Designing a minibinder against a Bradyrhizobium AraC/XylS regulator

A helical tyrosine, offering both an aromatic ring and a hydrogen-bonding hydroxyl, stands out among the alanines, phenylalanines and charged residues of this site. It belongs to the target, a putative AraC/XylS family transcriptional regulator from Bradyrhizobium.

Target sequence: MNRLLTATDLVSASPKPSPAATGVAGVASSGLEPLHRHALIRTSSAEVLRDLASRKLGAERIDFRHAERFEAVVNLIELQTIGLAFGTTTCDMVSDHRPADFIRLQIAMRGRAVSCARGDATDVNEQQFAVAPAGVPWQMACQGGHRRLTLRLDPKVLRERLAALVGVPPRADYAIDAAIPSADPQARSLLRLLEFLTTQLSEQDAAFPVAVYRELEDAVHVAFLCASRHRFRDMLIDPAPMPEFGLVKRLEDYIEANWREPITIERLAREAGVSARSIFRVFERVRGYSPMAFAKAVRLRRAHEMLRSGDPAVTVAAAAAACNFTNAGHFARYYRATFGELPSATAARSARS

Starting binder, 91 residues: MSEKERRKRVLKMYQEFFAEYYEKNKDDLSPELKEAFEDFIKKGDMDTVEKLGKAINKNYDKIKGLVNLEFYLALMVAKIEELEEEEKEEE

Computed backbone of the complex, before any changes:
């Protein structure tokens, strides 16, 4: 493991910040900090900062280079699946953090910082964002006057979202690069989304219902996956695969909505406005399963739900027919392989209730 | 490539996915679920698929996240059946 950064390391290695260089355009410099209504820490005492940061932010150690006019601000709001924070200090600062259960994305609004995890130091400045992984010790070295926005992401939620988008389980050791170039179009789009959220969450009079915030949180996860560098990125953002992901998702939604009717490749082709051959190719490339395998799995799930309902009118034959299974032997084998019991056993157990 | 080899590749992919879920969530699982997950992750044959499906089915509505895994089992089985049908047609 490389040595930890110090405030001296930051000062000696960093050029002077540009007064006009901010990572978050449109955030006013009028004296209202981003997320100002969600204050977590506001202090002129280094001792108070150490105490509060230890208890609230997992900071084990905080060192300052120049403490003559100290001020620190941390604003934090936690939504259901993401967190957003704003931070600034007047003095050069280095903080060491215990492993956390979230990924951190660091964006410079002003000045410079360095993020260090797994022995790798990553600059946080106008040219790049920094990503720190969950589950490892983390260090942050900030230039005095640095202003930063932090996005916290639950790696479980992020991985589940990625799996859904790419159709294959991501390996546990897939890696996300520590740097995101700020000039990348996907990084710029992510920043615009975060600026919108920051503004919305700072303005109490413009509240959304919880349901709207949940959709925005999902969008943040997808936007982060598109902006960050990892081996699945090209599957998400390549112009050719991007339309293909949208097509696959649309057809899967169509199948989910219309499972009661026979789903043929010709029907899917009509819905999508493309040839049947294109649909098979795109599903294989994007998901690794055919559209017909997906349709069959949807129908099986529905038959299982019917048989579990306890409705005495639901027989095995009725469930199979309602879900368009024409071969009773095949249905029974597929059902047993998936649920570990025959459909008749499910029906019999549910009827006892 | 033989049907057996293709089937093993499909099973292996899903074994890796289920292993990941298991390692993150095993403390929340019943002893029956733990055994079923471990057997599938270790052996990866259709007997262990069936055992896992049975264990999930019994606990389906009690532990969130299991409904997604059940659907992934249905997809895996459907894919294996497609490979079997391809081999029969080529014969």
């Amino acid at each position: 493991m490389n040595r930890l950064l110090t405030a001296t390391d930051l000062v000696s290695a960093s050029p002077k910040p540009s007064p006009a260089a901010t990572g978050v355009a449109g955030v006013a410099s009028s004296g209202l900090e981003p997320l100002h209504r969600h204050a977590l820490i506001r202090t002129s005492s280094a001792e108070v900062l150490r105490d509060l940061a230890s208890r609230k932010l997992g900071a084990e150690r905080i060192d300052f280079r120049h403490a003559e006019r100290f001020e620190a601000v941390v604003n934090l709001i936690e939504l259901q699946t993401i967190g957003l924070a704003f931070g600034t200090t007047t003095c050069d600062m280095v903080s060491d953090h215990r492993p956390a259960d979230f990924i951190r994305l660091q964006i410079a609004m002003r000045g410079r910082a360095v993020s260090c995890a797994r022995g790798d130091a990553t600059d946080v400045n106008e040219q790049q964002f920094a990503v720190a992984p969950a589950g490892v010790p983390w260090q942050m070295a900030c230039q005095g006057g640095h202003r930063r926005l932090t996005l916290r992401l639950d790696p479980k939620v992020l991985r589940e979202r990625l799996a859904a988008l790419v159709g294959v389980p991501p390996r546990a050791d897939y890696a996300i690069d520590a740097a995101i170039p700020s000039a990348d179009p996907q990084a710029r789009s992510l920043l615009r989304l975060l600026e919108f959220l920051t503004t919305q969450l700072s303005e109490q009079d413009a509240a959304f219902p919880v349901a709207v915030y949940r959709e925005l949180e999902d969008a943040v996860h997808v936007a982060f996956l598109c902006a960050s560098r990892h081996r699945f990125r090209d599957m998400l953002i390549d112009p050719a695969p991007m339309p293909e992901f949208g097509l696959v998702k649309r057809l899967e939604d169509y199948i989910e909505a219309n499972w009661r009717e026979p789903i043929t490749i010709e029907r899917l082709a009509r819905e999508a406005g493309v040839s049947a051959r294109s649909i098979f190719r795109v599903f294989e490339r994007v998901r690794g399963y055919s559209p017909m395998a997906f349709a069959k799995a949807v129908r099986l799930r529905r038959a299982h739900e019917m048989l579990r309902s306890g409705d005495p009118a639901v027989t095995v034959a009725a469930a199979a027919a309602a879900c368009n299974f024409t071969n009773a032997g095949h249905f029974a084998r597929y059902y047993r392989a998936t649920f570990g019991e025959l459909p008749s056993a499910t029906a019999a157990r549910s009827a006892r209730s | 490539m033989s049907e057996k080899e293709r089937r093993k590749r499909v099973l292996k992919m899903y074994q890796e996915f289920f292993a990941e879920y298991y390692e993150k969530n095993k403390d929340d699982l019943s002893p029956e679920l733990k055994e079923a997950f471990e057997d599938f992750i270790k052996k990866g044959d259709m007997d262990t698929v069936e055992k896992l499906g049975k264990a999930i089915n019994k606990n389906y509505d009690k532990i969130k996240g299991l409904v997604n895994l059940e659907f992934y089992l249905a997809l895996m089985v459907a894919k294996i059946e497609e490979l079997e049908e391809e081999e029969k047609e080529e014969e």

Every structure and outcome here comes from computation rather than measurement. In the starting model, binder helix 4 lies across that tyrosine, target Y334, and a largely nonpolar patch including Y289, A293, F294 and A297. Binder helix 3 meets the target around H304, R336 and E341. Each mutant is made from the best design so far and compared with it.

Problem: How does the K79->S substitution in binder helix 4 alter the interaction with the target?

Solution: The predicted interaction is enhanced. The lysine forms a salt bridge with target E284, which serine gives up while only grazing target Y289 and A293. The contacts alone do not explain the gain, though a small neutral residue may be easier to accommodate here than a long charged one. S79 is carried forward.

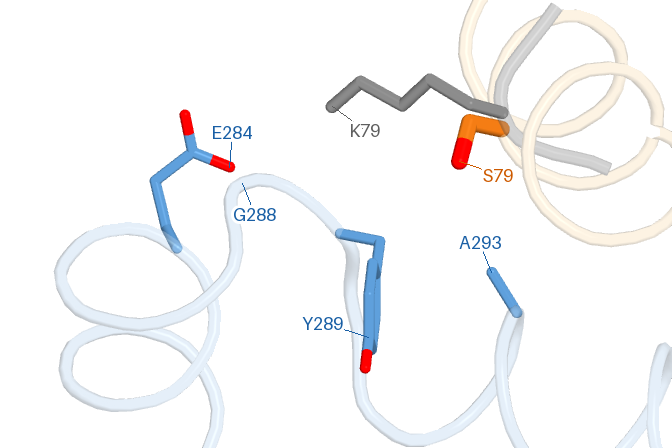
K79->S with target E284, G288, Y289 and A293, showing the old side chain in gray, the new one in orange and target residues in blue. These views use one predicted model apiece and draw its polar contacts as dashes; the text follows the consensus of the predictions, so the two can differ.

Problem: Quick sanity check on S79->D: gain, loss, or wash?

Solution: A large predicted loss. Aspartate rests against target Y289 more fully than serine does. Elsewhere, binder E70 gains a hydrogen bond to target H304 and binder V77 meets target T338, while binder E81 loses its hydrogen bond to target H330. A carboxylate may be costly beside an aromatic ring and in the vicinity of target E284. S79 stays.

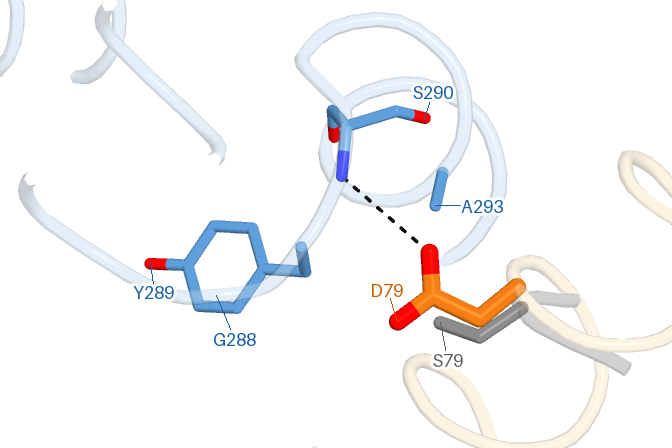
S79->D with target G288, Y289, S290 and A293.

Problem: Is the A78->I mutant worth synthesizing if the goal is tighter binding?

Solution: No, it is predicted to bind far worse. This helix 4 alanine sits against target A293 and Y334, and isoleucine reaches K296 and A297 as well. However, the backbone of binder A74 loses its hydrogen bond to target Y334, and binder E81 trades its links to target K296 and H330 for a salt bridge with R333. Binder L73 also meets target T338. The extra bulk probably displaces a closely fitted helix, and A78 stays.

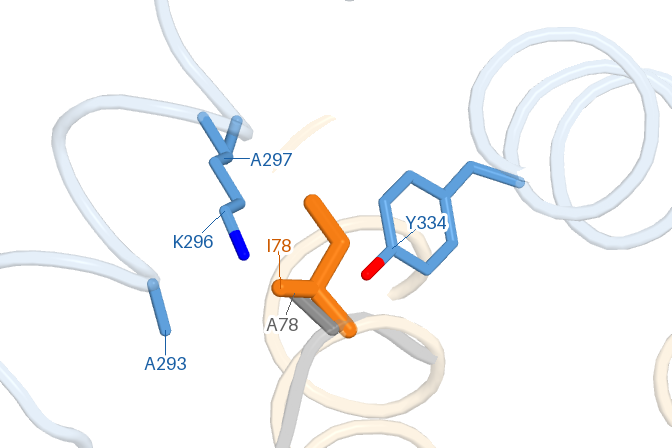
A78->I with target A293, K296, A297 and Y334, the old binder overlaid on the new pose.

Problem: How does N57->F, in binder helix 3, alter the interaction?

Solution: The predicted interaction is greatly diminished. Asparagine hydrogen-bonds to target H304, E341 and the backbone of F339. Phenylalanine lies against target H304, E341 and R349 but makes none of those bonds. This polar spot seems to need the amide's ability to both donate and accept hydrogen bonds. N57 stays.

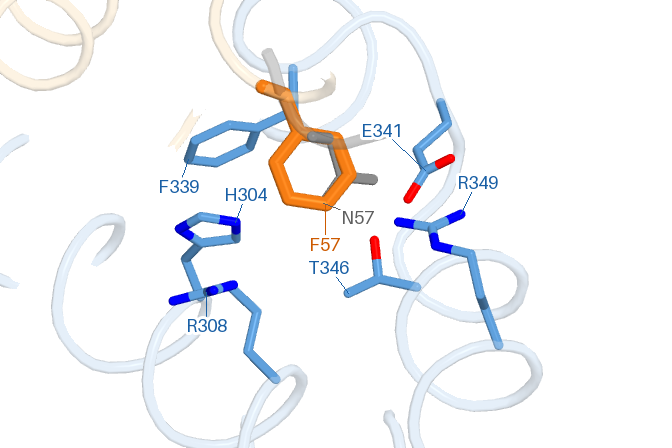
N57->F with target H304, F339, E341 and R349.

Problem: Quick check on L75->I, in binder helix 4: gain, loss, or wash?

Solution: A predicted gain. Both side chains nestle against target Y289, F294 and A297, so no new partner accounts for it. Isoleucine branches closer to the backbone and may fit the same hydrophobic patch more neatly. I75 is carried forward with S79.

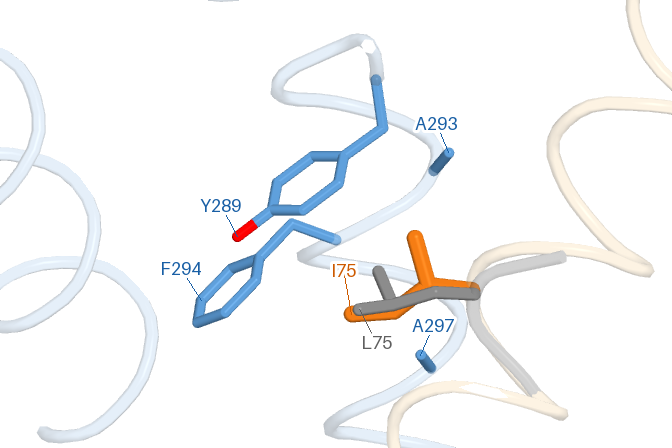
L75->I with target Y289, A293, F294 and A297.

Problem: Is L29->M, in a binder loop, worth making for tighter binding?

Solution: Probably not; predicted binding looks unchanged. Neither leucine nor methionine keeps in touch with the target, which probably makes this hydrophobic swap easy to tolerate. Binder N57 loses its hydrogen bond to target E341 in the model, at no evident cost. L29 stays.

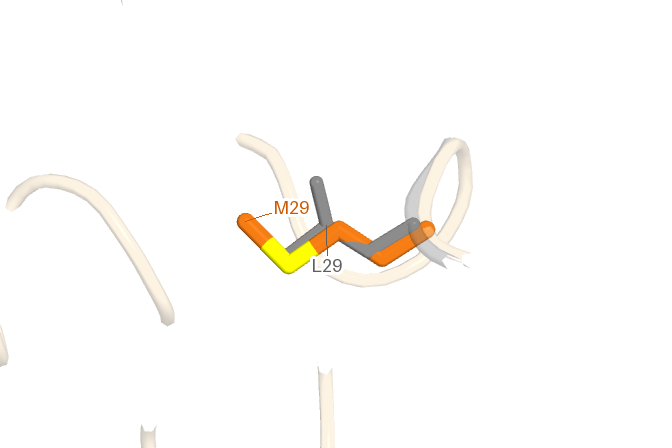
L29->M, the old binder overlaid on the new pose, with no target residue near enough to draw.

Problem: What does F71->Y, in binder helix 4, do to the interaction?

Solution: The predicted interaction is diminished. Either ring contacts target F294, A297, V298 and R301. Tyrosine adds a hydrogen bond to target E256, and binder K54 gains a backbone hydrogen bond with target F339. These additions do not explain the decline, but drawing a hydroxyl out of water into a mostly nonpolar pocket may cost more than its bond repays. F71 stays.

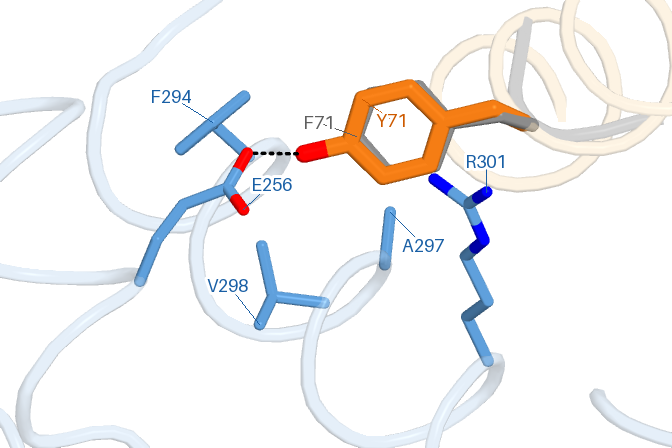
F71->Y with target E256, F294, A297, V298 and R301, the old binder overlaid on the new pose.

Problem: Is E70->Q, in binder helix 4, a gain, a loss, or a wash?

Solution: A computed gain. Glutamate leans on target F339, and glutamine keeps that contact while adding a hydrogen bond to the backbone of target T338. The likely advantage is that an amide can donate to a backbone carbonyl, as a carboxylate cannot. Q70 is carried forward with I75 and S79.

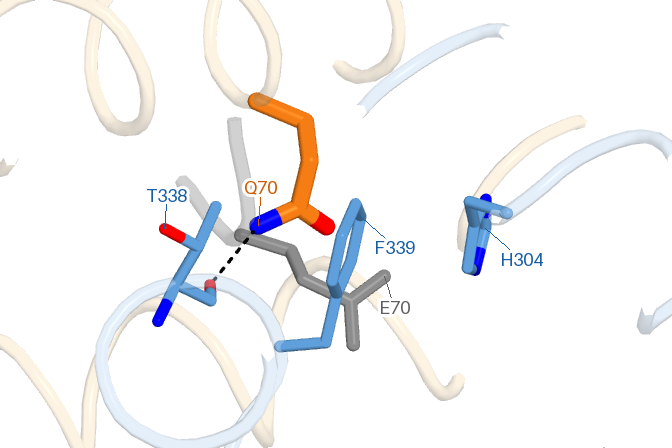
E70->Q with target H304, T338 and F339.

Problem: Would Y72->Q, in binder helix 4, be worth synthesizing to tighten binding?

Solution: Probably not; binding is predicted to stay about the same. Neither residue holds a lasting contact with the target. Binder Y60 gains a hydrogen bond to target R308 while binder Q70 loses its bond to target T338, changes that may offset each other. Y72 stays.

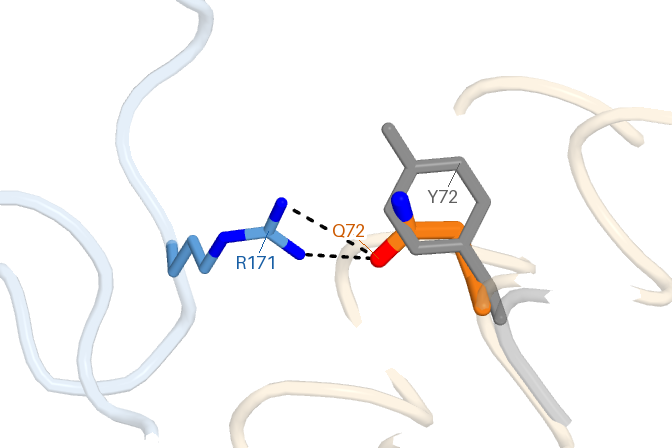
Y72->Q with target R171.

Problem: How does L73->F, in binder helix 4, alter the interaction?

Solution: The modelled interaction is diminished. Leucine only brushes target T338, whereas phenylalanine presses against it, and binder Q70 loses its hydrogen bond to that residue's backbone. The same bond disappears harmlessly with Y72->Q, so crowding by the larger ring may contribute here. L73 stays.

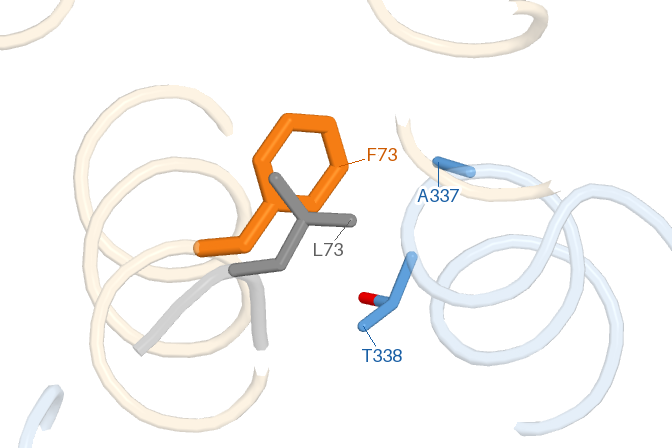
L73->F with target A337 and T338.

Problem: Quick sanity check on E81->D, in binder helix 4: gain, loss, or wash?

Solution: A predicted wash. Glutamate hydrogen-bonds to target H330 and lies along Y334, while the shorter aspartate scarcely reaches either. These contacts apparently add little, perhaps because water competes for the hydrogen bond. E81 stays.

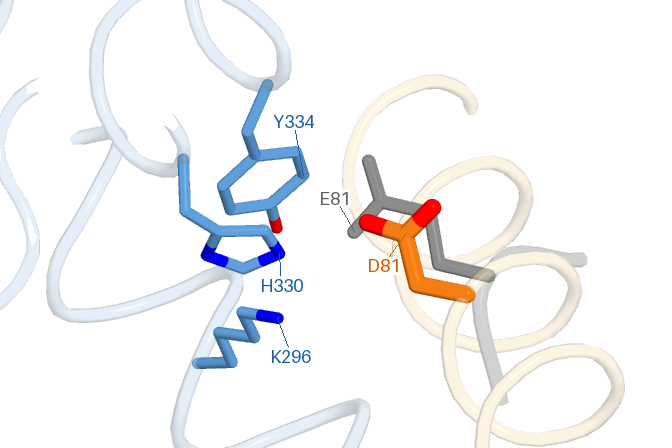
E81->D with target K296, H330 and Y334.

Problem: Is E50->Q, in binder helix 3, worth making if tighter binding is the goal?

Solution: Probably not; computed binding looks unchanged. Glutamine keeps glutamate's contact with target R336 but loses the salt bridge. Charge pairs exposed to water often bring little net benefit, which may be the case here. E50 stays.

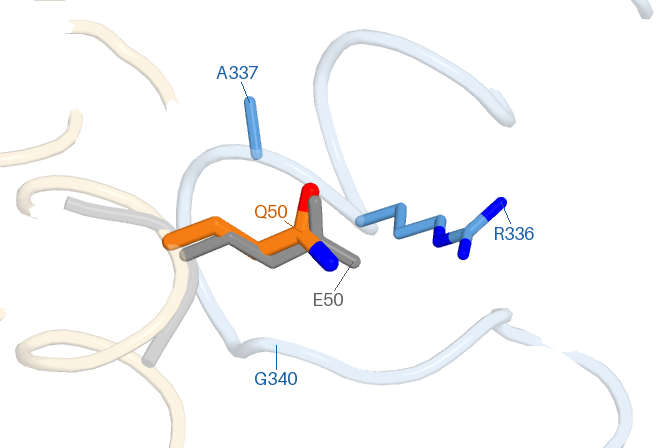
E50->Q with target R336, A337 and G340.

Problem: How does I75->R, in binder helix 4, alter the interaction?

Solution: The predicted interaction is greatly diminished. In the best design so far, isoleucine contacts target Y289 and A297. Arginine touches both, reaches F294 and hydrogen-bonds to Y289, while binder E85 gains links to target K296 and Y334. However, binder Q70 and E82 lose their hydrogen bonds to the target backbone at T338 and A293, respectively. A long charged side chain probably suits this hydrophobic patch much less than leucine or isoleucine does. I75 stays.

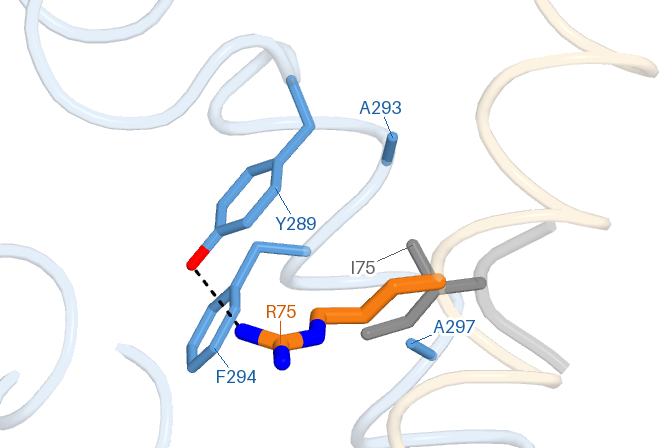
I75->R with target Y289, A293, F294 and A297.

The best design overall is E70->Q/L75->I/K79->S. It is predicted to bind far better than the start, and its interface is modelled with confidence.

Final sequence: MSEKERRKRVLKMYQEFFAEYYEKNKDDLSPELKEAFEDFIKKGDMDTVEKLGKAINKNYDKIKGLVNLQFYLAIMVASIEELEEEEKEEE

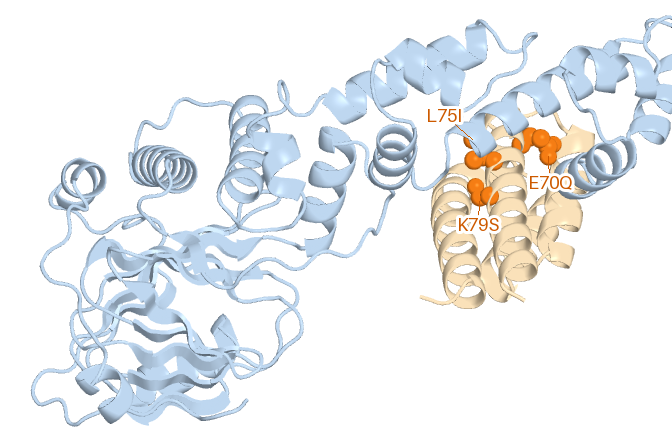
The final complex, with the target in pale blue, the binder in pale orange and the side chains of E70->Q/L75->I/K79->S as orange spheres.

The predictions favor a close-fitting nonpolar face on binder helix 4: phenylalanine at 71 against target F294, A297 and V298, isoleucine at 75 against target Y289 and A297, and a small alanine at 78 against target A293 and Y334. Binder A74, V77 and E82 also contribute contacts, though no substitution tests them. Around this face, the predictions favor neutral polar binder residues: asparagine at 57 for target H304, F339 and E341, glutamine at 70 for the backbone of target T338, and serine at 79.

Binder positions 29, 50, 72 and 81 tolerate the substitutions tried. The predictions argue against extra bulk at 73 or 78, a hydroxyl on the ring at 71, a nonpolar ring at 57, and charge at 75 or 79, even when such a side chain reaches more of the target.